# Fitting a nanobody to a DUF433 protein

A helical tryptophan lay under the nanobody's CDR3 loop, in a site that also offered leucine, tyrosine and scattered charges. The target was a DUF433 domain-containing protein from Oscillatoria sp. SIO1A7. All structures and binding effects here were computed, not measured.

Target sequence: MNLKELKPKLMALTPAEKTEAIQILAQSLAWPGIEKTLGICVGDACIAGTRVPVWGLVDYRRLGTTDEQILKSFPHLTETDLANAWAYASQYPDEIEAAIKRNELITQNLNLKT

Starting nanobody: QVQLVESGGGLVQAGGSLRLSCAASGSIFDIFDVGWYRQAPGKQRELVATINTNGYINYADSVKGRFTISRDNAKNTVYLQMNSLKPEDTAVYYCRHVLYTTSYFGSYWGQGTQVTVSS

This is the structural model for those sequences.
């Protein structure tokens, strides 16, 4: 699908929907190599074209895993992919923190309640 | 429900050895890696060693050549052989299993086992 085919659908949006679409597009240009897609990583920010969430990579990094070790563990990722993930996390630290904490809460509920 | 139970910790003199075990109970699917992390008083939890599903093994630089990670898939158990222990290895050691699927990325932690290395 090209822009000429998409244009009629974009022009049919309400003013509110057009504003939202502009914000989505502006954000995608600010996030090189990062995607948020519903149904992939439950909509979390991921390395584009993969299902590797940025918050998961940040969690490895916080625990002391080096970039070299991450790349060996995820052989389909590149140094550029990690750089893009780190830049995203630096720009949206609260989003990433919330995602990490969400995973911790889910894990605690599954493991043990004493 | 998945539970991870660490064992094998204790008090040992510098230069000594310990072997940690982490047994997993319950149903675990889509394991991406398993491994050991440690937390010393006043410090952040940090990597010690992991084995990922591709067989790649990561070690923290501070433990390379002294620690060896291994696993027994039949017993759902991961081991950490710790040799030439130093006082700076004193920490609570945690087992971790990381799961990674098309719709889930997350981890399970054990409760920890204390390792104390006396000078």
């Amino acid at each position: 699908m090209n822009l000429k085919e998409l244009k009629p659908k974009l022009m049919a949006l309400t003013p509110a929907e057009k504003t939202e679409a502009i914000q989505i597009l502006a954000q995608s240009l600010a996030w090189p190599g990062i995607e948020k897609t519903l149904g992939i990583c439950v909509g979390d920010a991921c390395i584009a074209g993969t299902r590797v969430p940025v918050w998961g990579l940040v969690d490895y990094r916080r625990l002391g895993t080096t970039d070299e070790q991450i790349l060996k563990s995820f052989p389909h990722l590149t140094e550029t992919d990690l750089a893009n993930a780190w830049a995203y996390a630096s720009q949206y630290p609260d989003e990433i923190e919330a995602a990490i904490k969400r995973n911790e809460l889910i894990t605690q509920n599954l493991n043990l309640k004493t | 429900q998945v539970q991870l139970v660490e064992s094998g910790g204790g008090l040992v003199q510098a230069g000594g050895s310990l072997r940690l075990s982490c047994a997993a109970s319950g149903s675990i699917f889509d394991i991406f890696d398993v491994g050991w992390y440690r937390q010393a008083p006043g410090k952040q939890r940090e990597l010690v060693a992991t084995i990922n599903t591709n067989g790649y093994i990561n070690y923290a630089d501070s433990v390379k050549g002294r620690f060896t990670i291994s696993r027994d898939n039949a017993k759902n158990t991961v081991y950490l052989q710790m040799n030439s222990l130093k006082p700076e290895d004193t920490a609570v050691y945690y087992c971790r299993h990381v799961l990674y699927t098309t719709s889930y990325f997350g981890s399970y932690w054990g409760q920890g086992t204390q390792v104390t290395v006396s000078s």

Each variant was built on and compared with the reference, the best design so far, and its substitutions were dropped unless it became the new reference. Substituted residues belong to the nanobody, and their contact partners to the target.

## Phe32Leu/Asp33Leu/Arg96Lys/Ser103Asp

In CDR1, Phe32 rested against target Ser73 and Phe74, and Asp33 hydrogen-bonded to Tyr60. In CDR3, Arg96 formed a salt bridge with Asp59, and Ser103 grazed Val42. The variant was expected to be a much weaker binder. No reliable pose emerged, perhaps because several polar contacts were disturbed together.

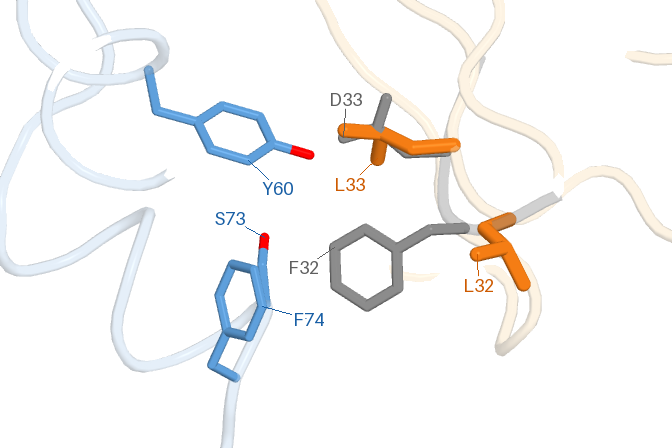
Phe32Leu/Asp33Leu laid onto the reference pose, with old side chains gray, new ones orange, and target Tyr60, Ser73 and Phe74 blue. Throughout, dashed lines are the polar contacts of just the one model drawn; the discussion ignores those that don't recur across predictions.

## Asn58Asp/Tyr59Gly

In CDR2, Asn58 touched target Gln69 and hydrogen-bonded to Ser73, while Tyr59's backbone bonded to Gln69. A weaker binder was expected. Asp58 bonded to Gln69 instead of Ser73, and Gly59 made no lasting contact, possibly because glycine loosened the backbone.

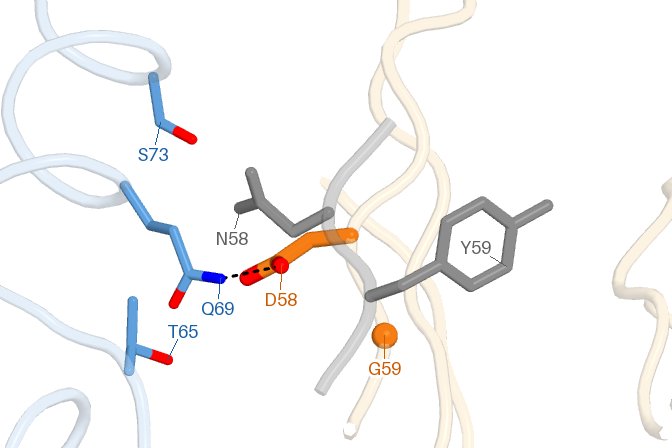
Asn58Asp/Tyr59Gly beside target Thr65, Gln69 and Ser73.

## Asp33Glu/Tyr56Phe

Asp33 bonded to target Tyr60, and CDR2's Tyr56 leaned on Lys72. Predicted binding stayed about the same. Both contacts survived, suggesting that a longer acid fitted and Tyr56's hydroxyl was dispensable.

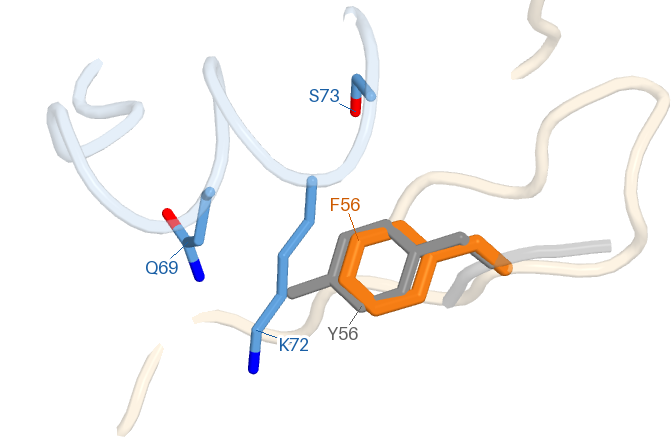
Tyr56Phe with target Gln69, Lys72 and Ser73.

## Arg96Gln/Tyr108Phe

Arg96 paired with target Asp59, while CDR3's Tyr108 lay along Thr107, Leu110 and Asn111. This variant was expected to bind far more weakly. It could not be placed confidently, and neutral glutamine's inability to form a salt bridge was a plausible cause.

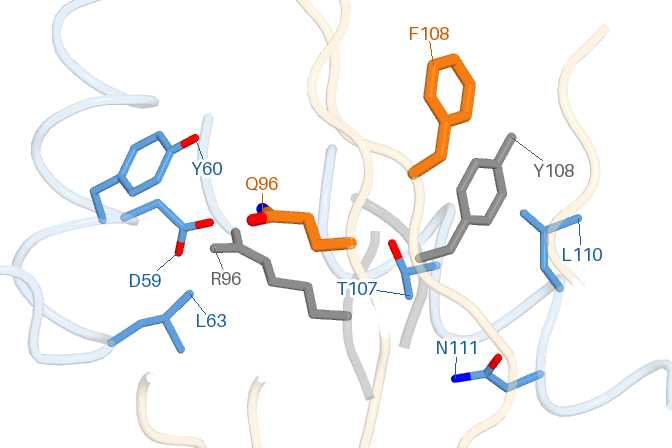
Arg96Gln/Tyr108Phe near target Asp59, Thr107, Leu110 and Asn111.

## Tyr100Phe/Gly106Arg

Within CDR3, Tyr100 sat against target Arg51 and Val52, and Gly106 skimmed Trp55 and Asn103. The variant was expected to be a stronger binder and became the reference. Phe100 kept both partners, Arg106 reached target Ile106, and CDR2 gained contacts with Gln69, Lys72 and Ser73. The added packing may have helped, though neither substitution was tested alone.

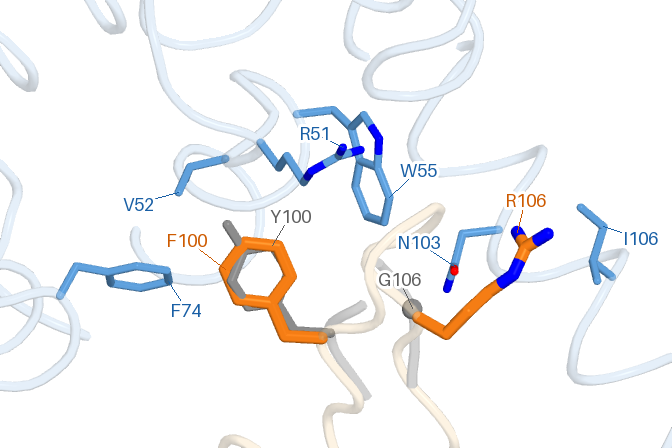
Tyr100Phe/Gly106Arg with target Arg51, Val52, Trp55 and Ile106.

## Tyr56Phe/Asn58Ser/Ser107Lys/Tyr108Arg

Tyr56 and Asn58 met target Gln69. In CDR3, Ser107's backbone bonded to target Asn103 and Thr107, and Tyr108 touched the latter. The prediction was a much weaker binder. Without a dependable pose, crowding by the long, positive side chains remained only a guess.

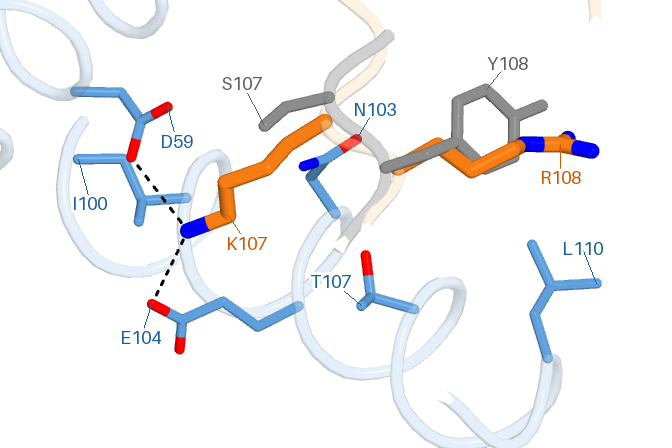
Ser107Lys/Tyr108Arg near target Asn103, Glu104, Thr107 and Leu110.

## Phe32Gln/Val98Leu/Thr102Glu/Ser107Tyr

Phe32 covered target Ser73 and Phe74, CDR3's Val98 and Thr102 brushed Tyr60 and Arg51 respectively, and Ser107 made its backbone bonds. This combination was expected to be a weaker binder. Leu98 met Tyr60 and Phe74, Glu102's backbone bonded to Arg51, and Tyr107 reached Trp55 and Asp59. Those gains apparently did not offset Gln32 disengaging and position 107 losing its hydrogen bonds.

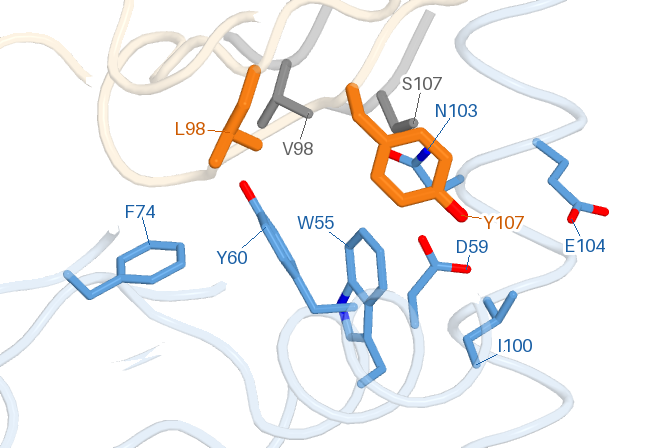
Val98Leu/Ser107Tyr among target Trp55, Asp59, Tyr60 and Phe74.

## Phe32His/Val98Thr

Phe32 lay against target Ser73 and Phe74, while Val98 scarcely reached Tyr60. Expected binding was essentially unchanged. His32 bonded to Ser73 while still touching Phe74, and Thr98 bonded to Tyr60, perhaps balancing packing lost elsewhere.

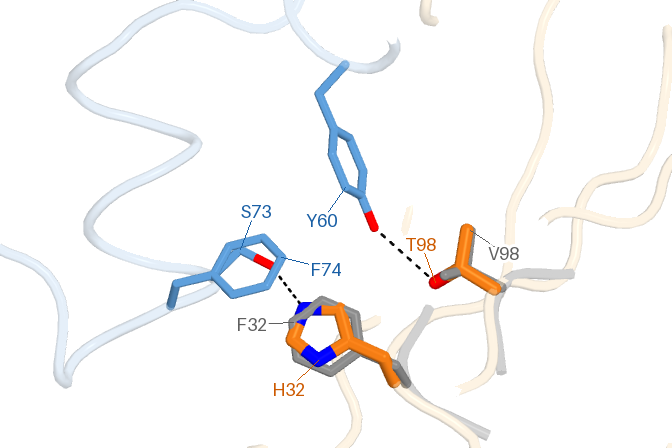
Phe32His/Val98Thr with target Tyr60, Ser73 and Phe74.

## Phe105Asp/Ser107Thr

CDR3's Phe105 nestled among target Pro53, Trp55, Gly56 and Phe74, and Ser107 bonded to Asn103 and Thr107. The variant was expected to bind more weakly. The new threonine held Asn103 and touched Trp55, but Asp105 lost Gly56 and Phe74 and sat near target Asp44. Reduced packing and charge repulsion probably both hurt.

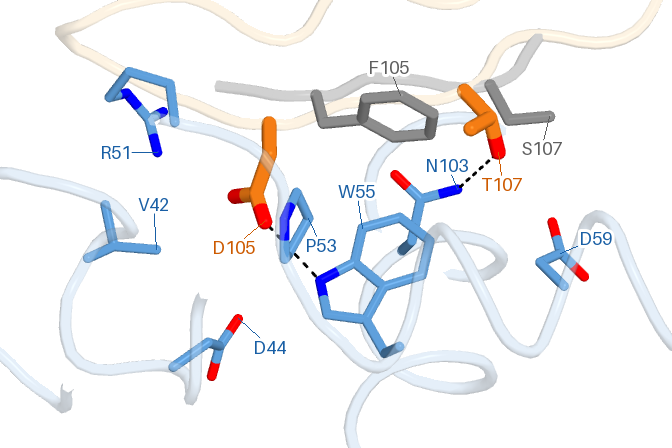
Phe105Asp/Ser107Thr near target Asp44, Pro53, Trp55 and Asn103.

## Tyr56Trp/Asn58Val/Phe100Glu/Thr102Tyr

Tyr56 touched target Gln69 and Lys72, Asn58 met Gln69, Phe100 covered Arg51 and Val52, and Thr102 grazed Arg51. A far weaker binder was expected. Val58 kept Gln69, but the other new residues made only glancing contact. Despite Arg51's positive charge, glutamate seemed a poor replacement for a ring.

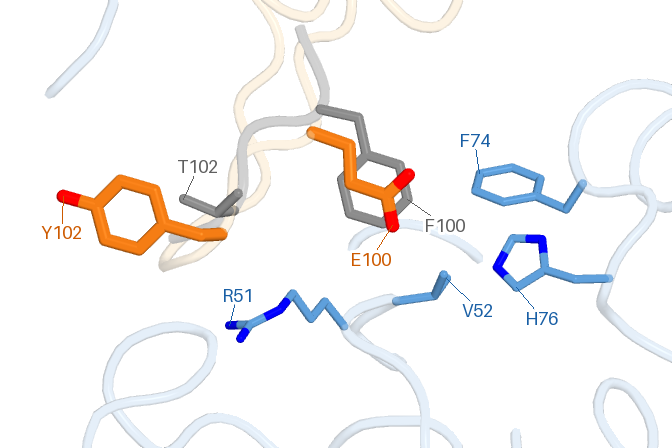
Phe100Glu/Thr102Tyr with target Arg51, Val52, Phe74 and His76.

## Tyr56Thr/Arg96Tyr

Tyr56 rested on target Gln69 and Lys72, and Arg96 bridged to Asp59. This pair was expected to make a much weaker binder. The pose became uncertain, consistent with losing the salt bridge, although the missing CDR2 ring could have contributed.

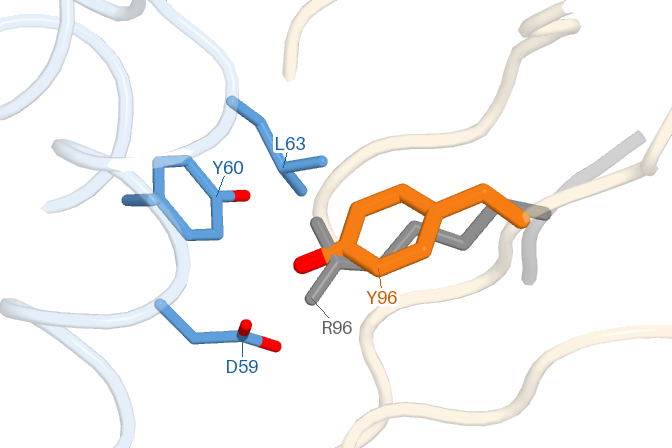
Arg96Tyr beside target Asp59, Tyr60 and Leu63.

## Asn58Asp/Thr102Asp

Asn58 contacted target Gln69, and Thr102 lightly touched Arg51. Predicted binding fell sharply. Asp58 bonded to Gln69, but Asp102 found no stable partner, and nanobody Asn52, Asn54 and Tyr56 lost contacts, suggesting an unsettled CDR2.

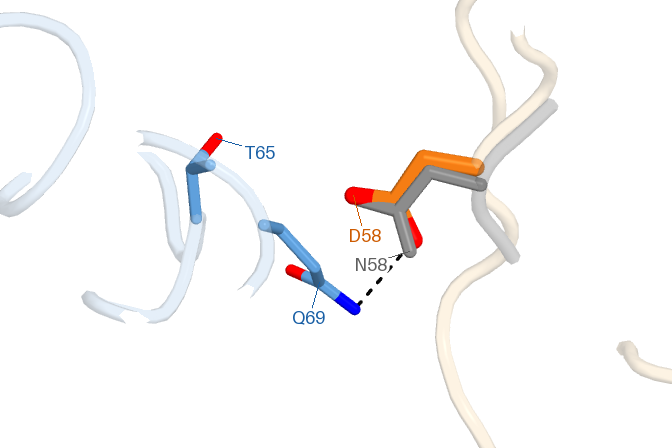
Asn58Asp next to target Thr65 and Gln69.

## Asn54Glu/Thr102Trp

CDR2's Asn54 bonded to the backbone of target Lys72, while Thr102 skimmed Arg51. The variant was expected to be a comparable binder. Glu54 disengaged, Trp102 settled against Arg51, and nanobody Asn58 and Tyr59 gained hydrogen bonds as packing slipped elsewhere, apparently an even trade.

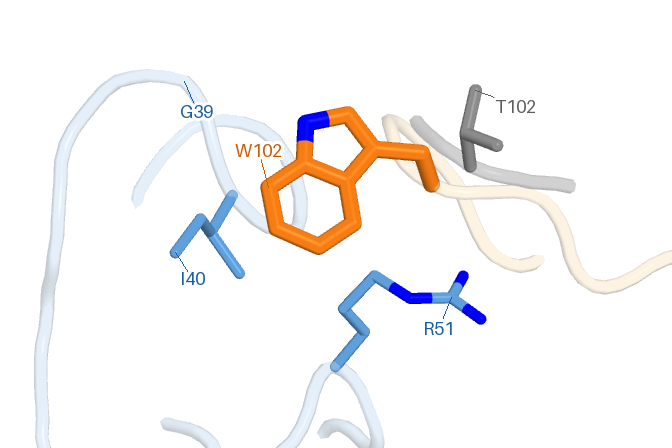
Thr102Trp with target Gly39, Ile40 and Arg51.

## Asp33Glu/Asn54Ser/Arg96Thr/Arg106His

The original residues engaged target Tyr60, Lys72, Asp59 and Ile106, respectively. Replacing them was expected to give a much weaker binder. Glu33 held Tyr60, but Ser54 and Thr96 lost their partners and His106 made only faint contact. The missing salt bridge was again the likeliest cause.

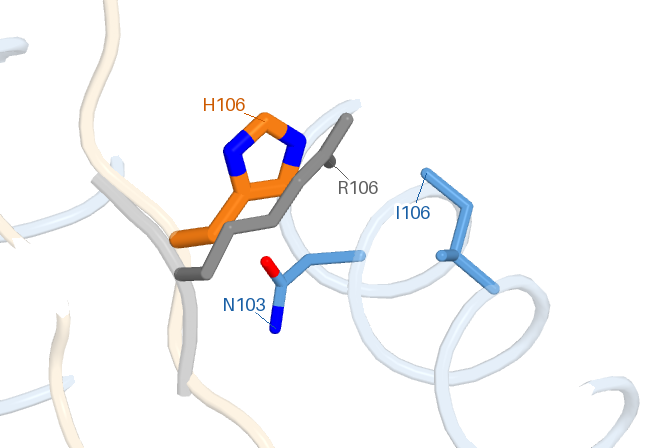
Arg106His near target Asn103 and Ile106.

## Tyr56Asn/Asn58Val

Both residues touched target Gln69, and Tyr56 also lay on Lys72. The result was expected to be a weaker binder. Asn56 bonded to Lys72's backbone and Val58 kept Gln69, but nanobody Phe32, Asn52 and Asn54 lost contacts, suggesting a poorer fit along this helix.

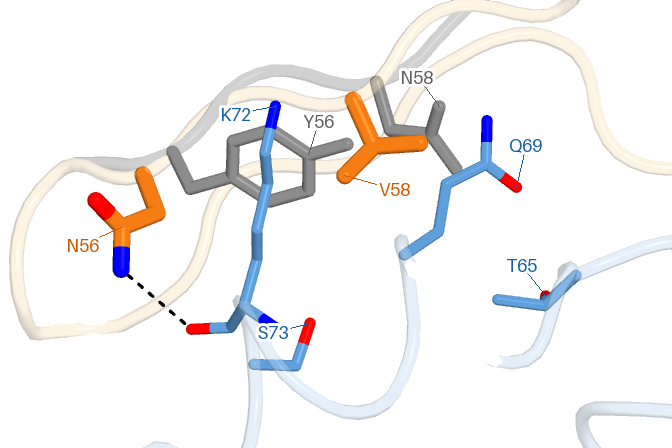
Tyr56Asn/Asn58Val beside target Gln69, Lys72 and Ser73.

## Phe32His/Asp33Glu/Asn54Gly/Ser107Ala

Phe32 touched target Ser73 and Phe74, while Asp33 bonded to Tyr60, Asn54 to Lys72, and Ser107 to Asn103 and Thr107. A stronger binder was expected, and this variant became the reference. His32 and Glu33 both hydrogen-bonded to Ser73, and Ala107 kept the backbone bond to Asn103. Gly54 released Lys72, but nanobody Asn52 took over that bond. The richer polar network may explain the gain, which belonged to the whole set.

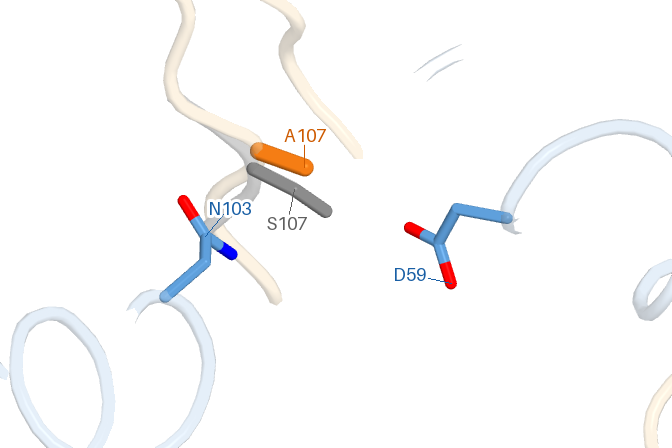
Ser107Ala with target Asp59 and Asn103.

## Tyr104Arg/Arg106Ile

In CDR3, Tyr104 brushed target Val42, and Arg106 leaned on target Ile106. This variant was expected to be a stronger binder and replaced the reference. Arg104 pressed against Val42, and nanobody Ser103 formed a backbone-to-backbone bond with the same residue. The new isoleucine only grazed target Asn103 and Thr107, so a closer fit at Val42 seemed the likelier explanation.

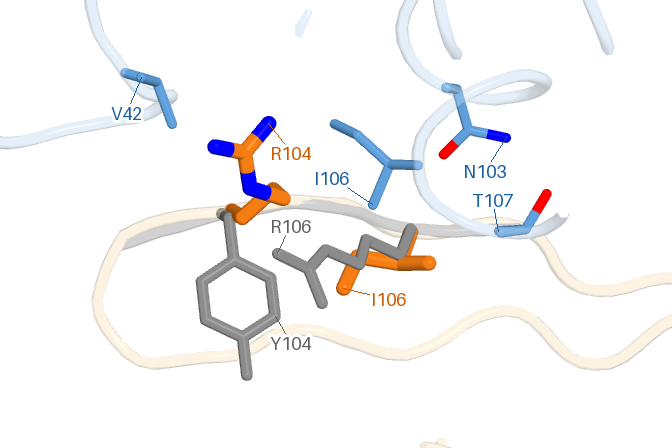
Tyr104Arg/Arg106Ile with target Val42, Asn103, Ile106 and Thr107.

## What the target wanted

That last variant was the best overall and was expected to be a far stronger binder than the start. It carried Phe32His/Asp33Glu/Asn54Gly/Tyr100Phe/Tyr104Arg/Gly106Ile/Ser107Ala, and its interface was confidently modelled.

Final nanobody: QVQLVESGGGLVQAGGSLRLSCAASGSIFDIHEVGWYRQAPGKQRELVATINTGGYINYADSVKGRFTISRDNAKNTVYLQMNSLKPEDTAVYYCRHVLFTTSRFIAYWGQGTQVTVSS

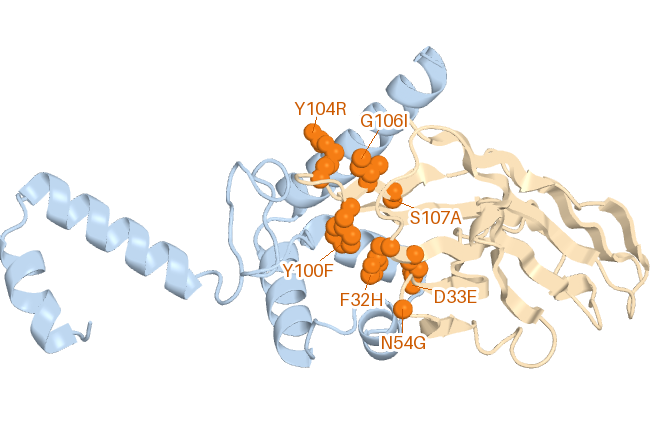
The final complex, with the target pale blue, the nanobody pale orange and side chains changed from the start as orange spheres.

The predictions favored arginine at nanobody position 96, opposite target Asp59. Every variant replacing it, even with lysine, fared far worse, though each carried other substitutions. They also favored aromatic rings at 100, against target Arg51 and Val52, and at 105, against Pro53, Trp55 and Phe74. The nanobody's framework contacts around target Leu63 persisted, but those positions were never varied.

Around target Tyr60 and the Gln69 to Phe74 stretch, the preferred nanobody had rings at 32 and 56, an acid at 33 and asparagine at 58. A small residue at 107 and close CDR3 contact with target Val42 completed the fit. The predictions argued against replacing Asn58, adding bulk at 107, or putting acids at 100, 102 or 105, with the caution that all were tested only in combinations.